The starting design is an 84-residue helical minibinder set against a mostly helical patch of a STAS domain-containing protein from Rhodospirillales. All structures and binding outcomes here are computed predictions, and none comes from an experiment.

Target sequence: MKYELSDAGGQRVLVLRDQLTDADRAVMETVIPQLLAGGVKTVCVDLERLDYMDSAGLGMLLTMRDRAGKAGVQIRLSKPRGDVKDLLALACFDTLFTIDP

Starting binder: SPREHAEREIRSFAGIVRGATPEQLVQALRRARRLIETGSKLASDARALTVALHRVHGERFLEHVPEEERAGARAFMRRVVAES

Predicted starting complex, target first:
């Protein structure tokens, strides 16, 4: 997975690219503290450029949500496409996250 | 191993579906069936989710499937579980 982290308009944006799989666990563990730093209230995870994700990827998003919740931070997902969108729907993630089209 | 990977995938989905409402379980089963029947590259994920649904919730949630669809949904779920 490739990623970009930025702040825009009072919210933090994490852009994910290529794929999110079990191989990305170590990188994701370094990213999560950066997402939650600095007193932000909402983080947007932009999935528009993510081409593939598996159940390990779903698990990493749930871990992010759990840690964010403990820090008082809301996680939103945005612009999932194709198989990623179908996997999120299969796992009923629309009941766990706000998912912006 | 393929078996160990499949079991990890089932356990991951089991955690996800444990807190789902009956309506969400029915929706998940329908989506899994469509992905398997259309030959989606998500078919293995859909099979793992279906096994997780059965493992965590059994077949009782199928009472929320419309009556005319219930027998087919049960047969589908049982077939996937038997093949796993």
């Amino acid at each position: 997975m490739k990623y970009e982290l930025s702040d825009a308009g009072g919210q933090r944006v994490l852009v994910l690219r290529d794929q999110l799989t079990d191989a990305d666990r170590a990188v994701m563990e370094t990213v999560i503290p950066q997402l939650l730093a600095g007193g932000v209230k909402t983080v947007c995870v932009d999935l528009e450029r993510l081409d593939y994700m598996d159940s390990a990827g779903l698990g990493m998003l749930l871990t992010m949500r759990d840690r964010a919740g403990k820090a008082g931070v809301q996680i939103r997902l945005s612009k999932p496409r194709g198989d990623v969108k179908d996997l999120l729907a299969l796992a009923c993630f629309d009941t766990l996250f706000t998912i912006d089209p | 191993s393929p078996r160990e990977h499949a079991e990890r995938e089932i356990r991951s989905f089991a955690g996800i579906v444990r807190g789902a409402t009956p309506e969400q379980l029915v929706q998940a089963l329908r989506r899994a069936r469509r992905l398997i029947e259309t030959g989606s590259k998500l078919a293995s994920d859909a099979r793992a989710l279906t096994v997780a649904l059965h493992r965590v919730h059994g077949e009782r949630f199928l009472e929320h499937v419309p009556e005319e669809e219930r027998a087919g949904a049960r047969a589908f779920m049982r077939r996937v579980v038997a093949e796993s």

On the binder's first helix, S12 and F13 lie against target S55, while F13 and I16 meet a nonpolar patch around target L58. The second and third helices cover target L87, A89, L90 and T95, and the loop between them faces target D83 and D86. Each variant is made from and compared with the reference, the best design so far.

I16K puts lysine in place of a first-helix isoleucine that nestles among target L58, L62, A91 and F93. The variant is a far poorer predicted binder. It has no reliable placement on the target, probably because burying a charge among nonpolar side chains is costly.

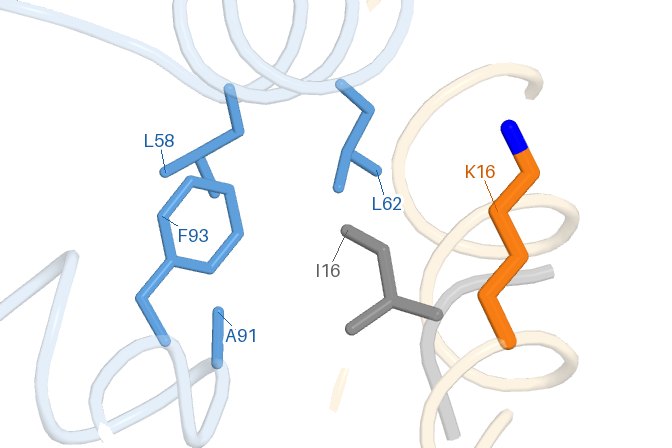
I16K beside target L58, L62, A91 and F93, with the old side chain gray, the new one orange and target residues blue. Only one of the repeated predictions is pictured each time, with dashes for its possible hydrogen bonds; some don't hold up in repeat predictions, and the text doesn't count them.

L42N changes the binder loop leucine that rests against target D86. The mutation is expected to hurt. Asparagine only grazes target M53, D83, D86 and L87, suggesting that a smaller, polar side chain fills this space less well.

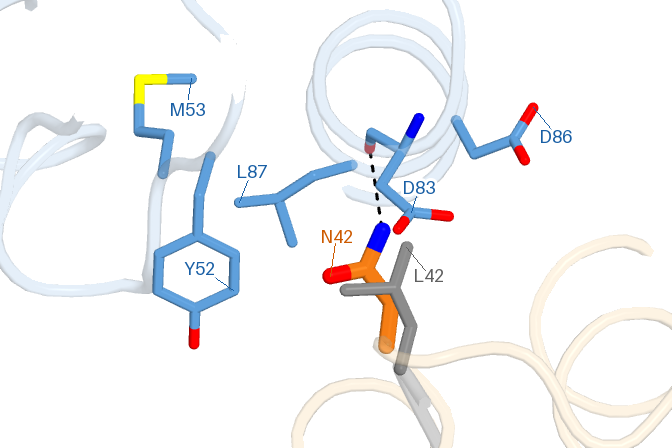
L42N with target Y52, M53, D83, D86 and L87.

R31F replaces a second-helix arginine that hydrogen-bonds to the backbone of target A89 and touches A89 and L90. It is computed to be unfavorable. Phenylalanine contacts target D86, A89 and L90 without the hydrogen bond, and a rigid ring may be ill suited to this partly acidic surface.

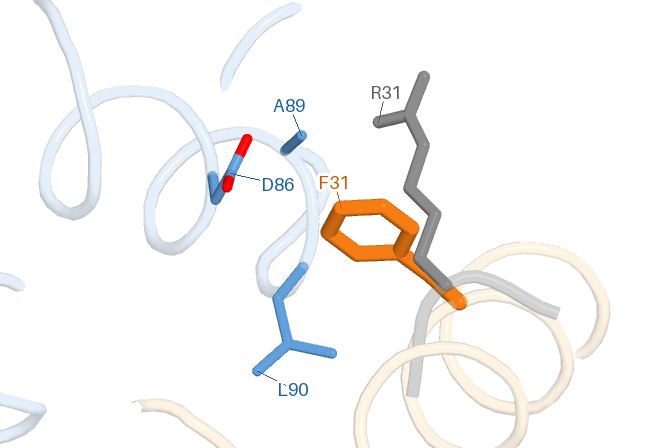
R31F near target D86, A89 and L90.

E9R and A46T together alter first- and third-helix residues that just brush target S55 and L90, respectively. The pair is predicted to impair binding. Both contacts stay marginal, so they do not explain the loss or show which mutation causes it.

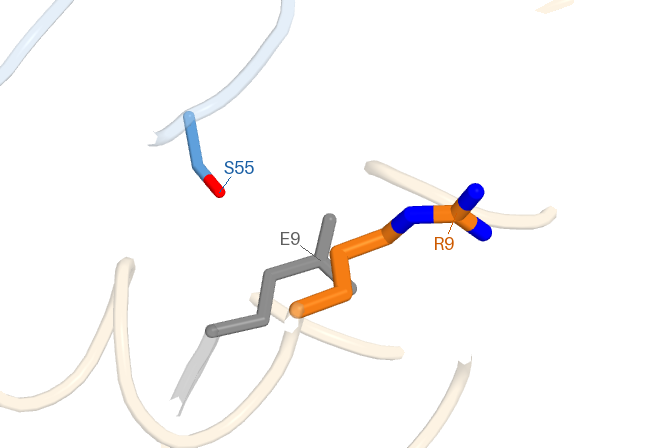
E9R next to target S55.

R31E reverses the charge of the arginine lying over target A89 and L90. Predicted binding is about the same, and the reference keeps R31. Glutamate still touches target L90, but loses the backbone hydrogen bond and sits near the like charge of target D86. Neither that bond nor the positive charge seems essential.

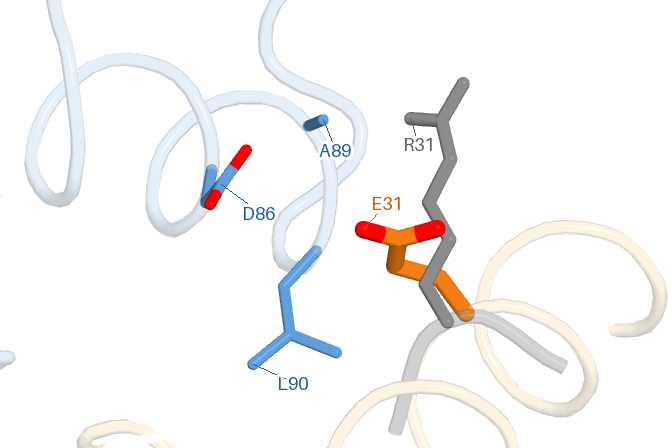
R31E with target D86, A89 and L90.

L42E swaps the loop leucine against target D86 for glutamate. This is computed to be strongly unfavorable. No dependable bound arrangement emerges, plausibly because the new carboxylate is repelled by target D83 and D86 and gives up nonpolar contact.

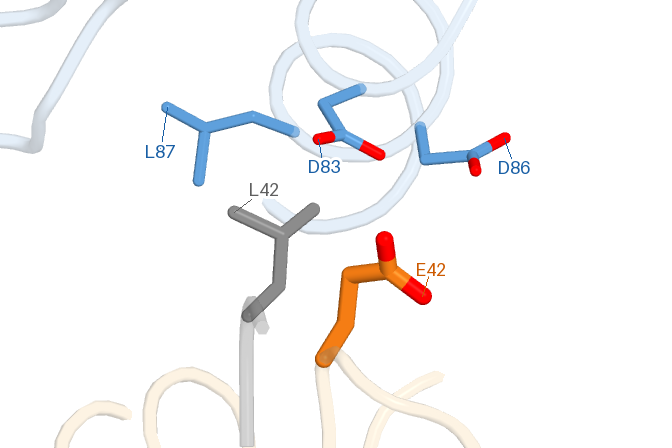
L42E beside target D83, D86 and L87.

I16V and R31F shorten the residue among target L58, L62, A91 and F93 and replace the arginine over target A89 and L90. The result is a much poorer predicted binder, and its position on the target is uncertain. R31F alone costs less, so valine probably adds to the damage by underfilling the nonpolar patch.

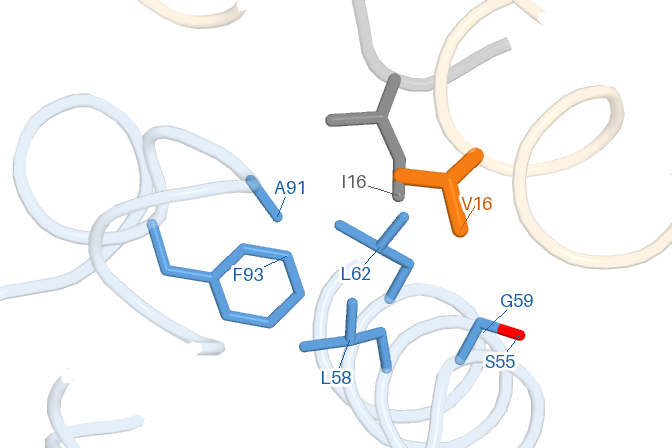
I16V among target S55, L58, G59, L62, A91 and F93.

R74E reverses a charge on the binder's fifth helix, where arginine has no lasting contact with the target. The prediction is essentially unchanged, and the mutation is not kept. Glutamate also stays clear of the target, which likely explains the indifference.

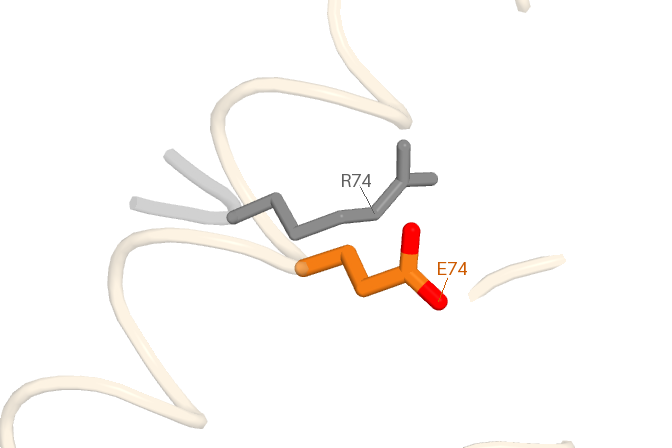
R74E, with no target residue near enough to draw.

L42I exchanges the loop leucine on target D86 for its isomer. The variant is a far better predicted binder and becomes the reference. Isoleucine lies against target D83 and L87 as well as D86. With size and nonpolar character unchanged, the gain probably comes from shape, as the side chain now branches closer to the backbone.

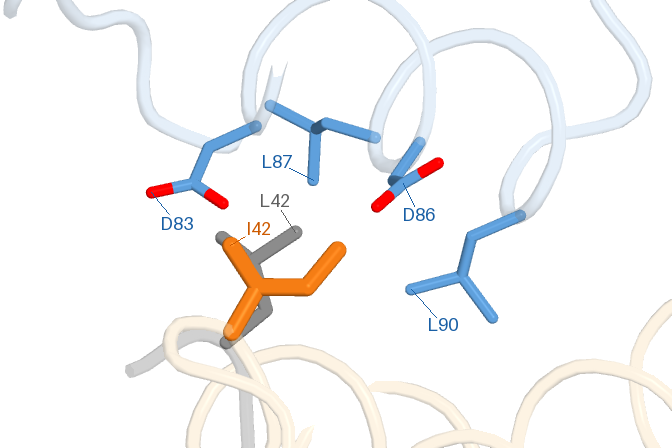
L42I with target D83, D86, L87 and L90.

K41Y replaces the neighboring loop lysine, which leans on target D83. It is expected to hurt badly. Tyrosine touches target D83 and hydrogen-bonds to both its side chain and backbone, while binder E9 no longer sits close to target D54. These apparently helpful changes leave the outcome unexplained.

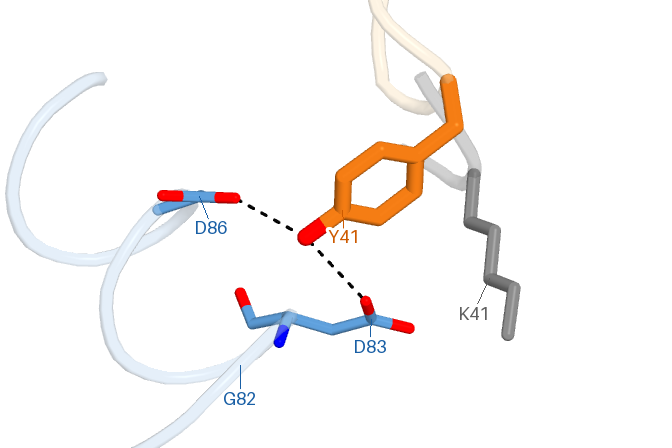
K41Y near target G82, D83 and D86.

E9L and R31Y remove two charges. In the reference, binder E9 hydrogen-bonds to target S55 near D54, and binder R31 holds target A89 and L90 while forming a salt bridge to D94. The combination is predicted to impair binding severely. The complex cannot be modelled with confidence. Lost polar contacts or another ring at position 31 could be responsible, but the effects cannot be separated.

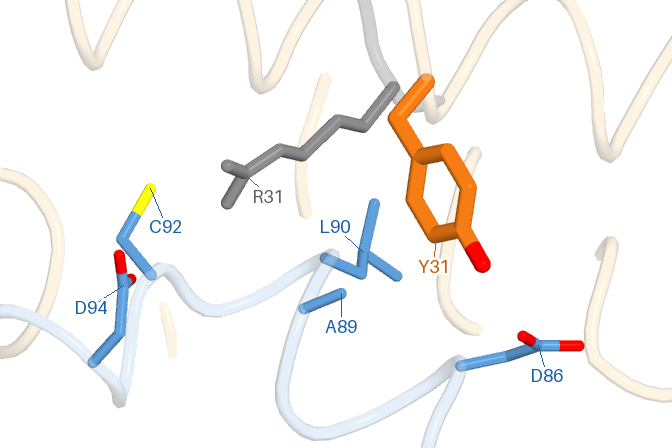
R31Y with target D86, A89, L90, C92 and D94.

E9D shortens the glutamate that hydrogen-bonds to target S55 beside D54. This variant is a poorer predicted binder. Aspartate keeps the bond to S55 and avoids the close approach to D54, so the contacts offer no clear reason. Glutamate's extra reach may allow better geometry.

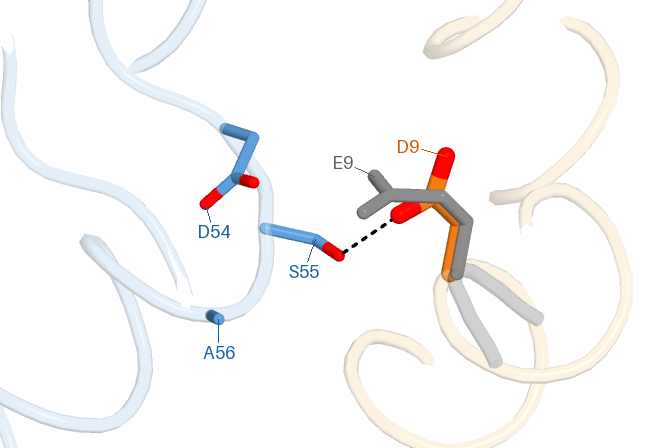
E9D beside target D54, S55 and A56.

Q27L changes a second-helix glutamine that only skims target C92. It is computed to be favorable and joins L42I in the reference. Leucine settles against C92, although binder S12 and R31 lose their packing against target S55 and L90, respectively. A nonpolar side chain likely suits the fairly hydrophobic cysteine better than an amide does.

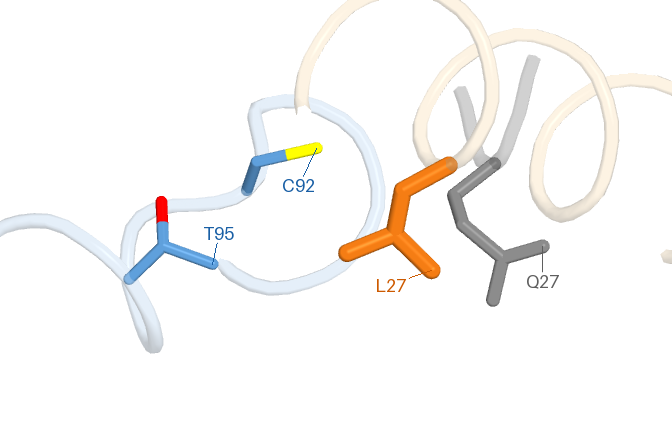
Q27L near target C92 and T95.

A20M and K41S alter two loop residues, an alanine with no persistent target contact and the lysine that forms a salt bridge with target D83. Together they are predicted to improve binding, and both are carried forward. Methionine reaches target A91 and C92, serine hydrogen-bonds to target D83, and binder Q24 gains contact with C92. Fuller coverage of the cysteine, the new hydrogen bond, or both may account for the gain.

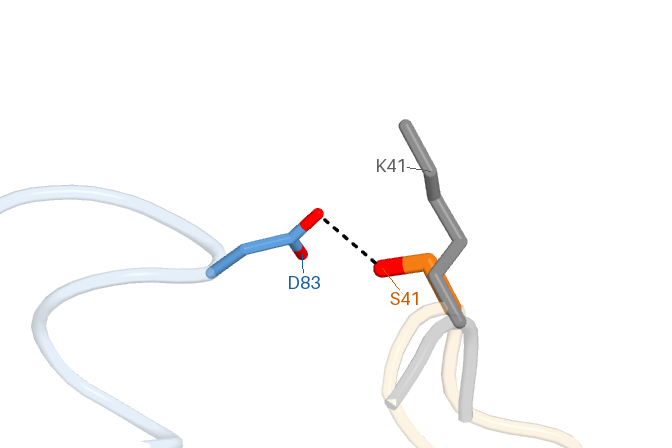
K41S next to target D83.

L35A and A46G trim a second-helix leucine lying on target D86 and L90 and a third-helix alanine lying on L90. Predicted binding holds about level, and the reference stands. Binder A35 has no steady contact, G46 only brushes target L90, and I42 loses target L87. New contacts may compensate: binder S12 meets target S55 and bonds to its backbone, and binder R31 returns to L90.

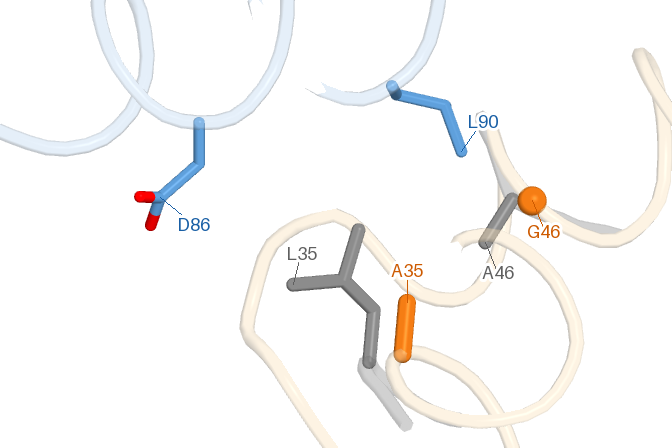
L35A and A46G with target D86 and L90.

L27A and I42A cut back the leucine on target C92 and the isoleucine on target D83, D86 and L87. The pair is computed to be highly unfavorable. Both alanines hardly reach the target, and binder I16 loses target L62, though binder F13 and R31 pick up target L87 and L90. Lost packing is the likely cause, with each mutation's share unknown.

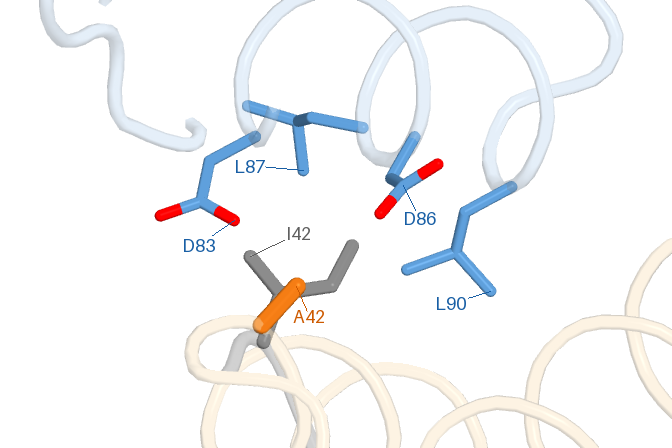
I42A beside target D83, D86, L87 and L90.

S41E replaces the loop serine that hydrogen-bonds to target D83. The mutation is expected to make little difference and is not kept. Glutamate makes only glancing contact with D83, suggesting that the serine's bond contributes little and that a flexible acid here can avoid the target's charge.

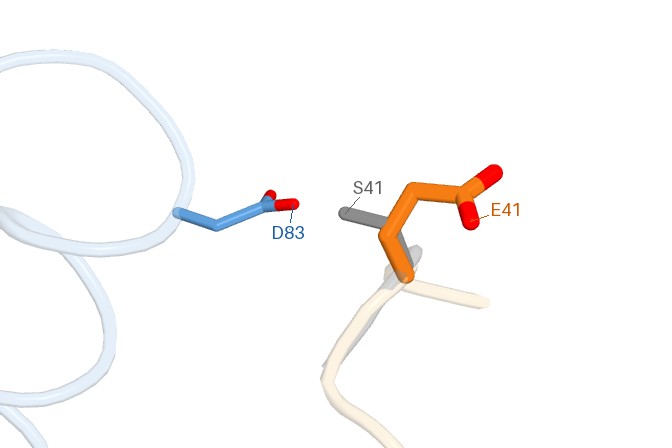
S41E near target D83.

The best design overall carries A20M, Q27L, K41S and L42I. It is a far better predicted binder than the start, with a confidently modelled interface.

Final binder: SPREHAEREIRSFAGIVRGMTPEQLVLALRRARRLIETGSSIASDARALTVALHRVHGERFLEHVPEEERAGARAFMRRVVAES

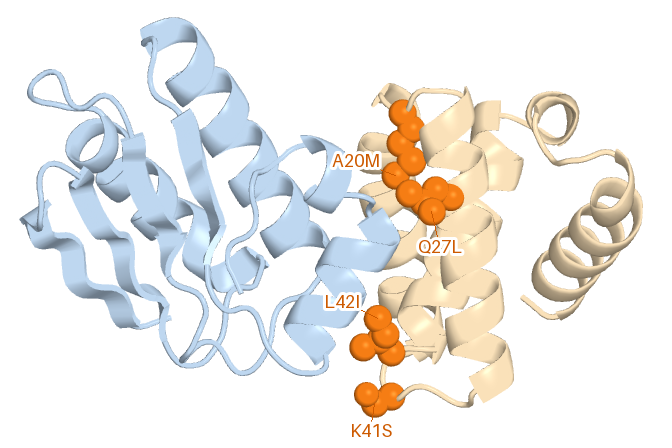
The whole final complex, with the target pale blue, the binder pale orange and side chains that differ from the start as orange spheres.

Against this target, the predictions favor well-fitted nonpolar side chains at three binder positions. Isoleucine at 16 covers target L58 and L62. Isoleucine at 42 fits against target D83, D86 and L87 much better than leucine. Leucine at 27 covers target C92. Methionine at 20 extends that patch to target A91, although its contribution is seen only together with K41S.

Around these, the predictions prefer glutamate to aspartate at binder position 9, facing target S55. Position 31 accepts a long, flexible side chain of either charge, and position 41 accepts serine or glutamate beside target D83. Binder positions 35 and 46 tolerate being trimmed together, and the charge at 74 matters little.

The changes to avoid are lysine at 16, asparagine or glutamate at 42, alanine at both 27 and 42, aromatic rings at 31 or 41, and probably a smaller side chain at 16. Close nonpolar fit is a better guide to predicted binding here than added hydrogen bonds.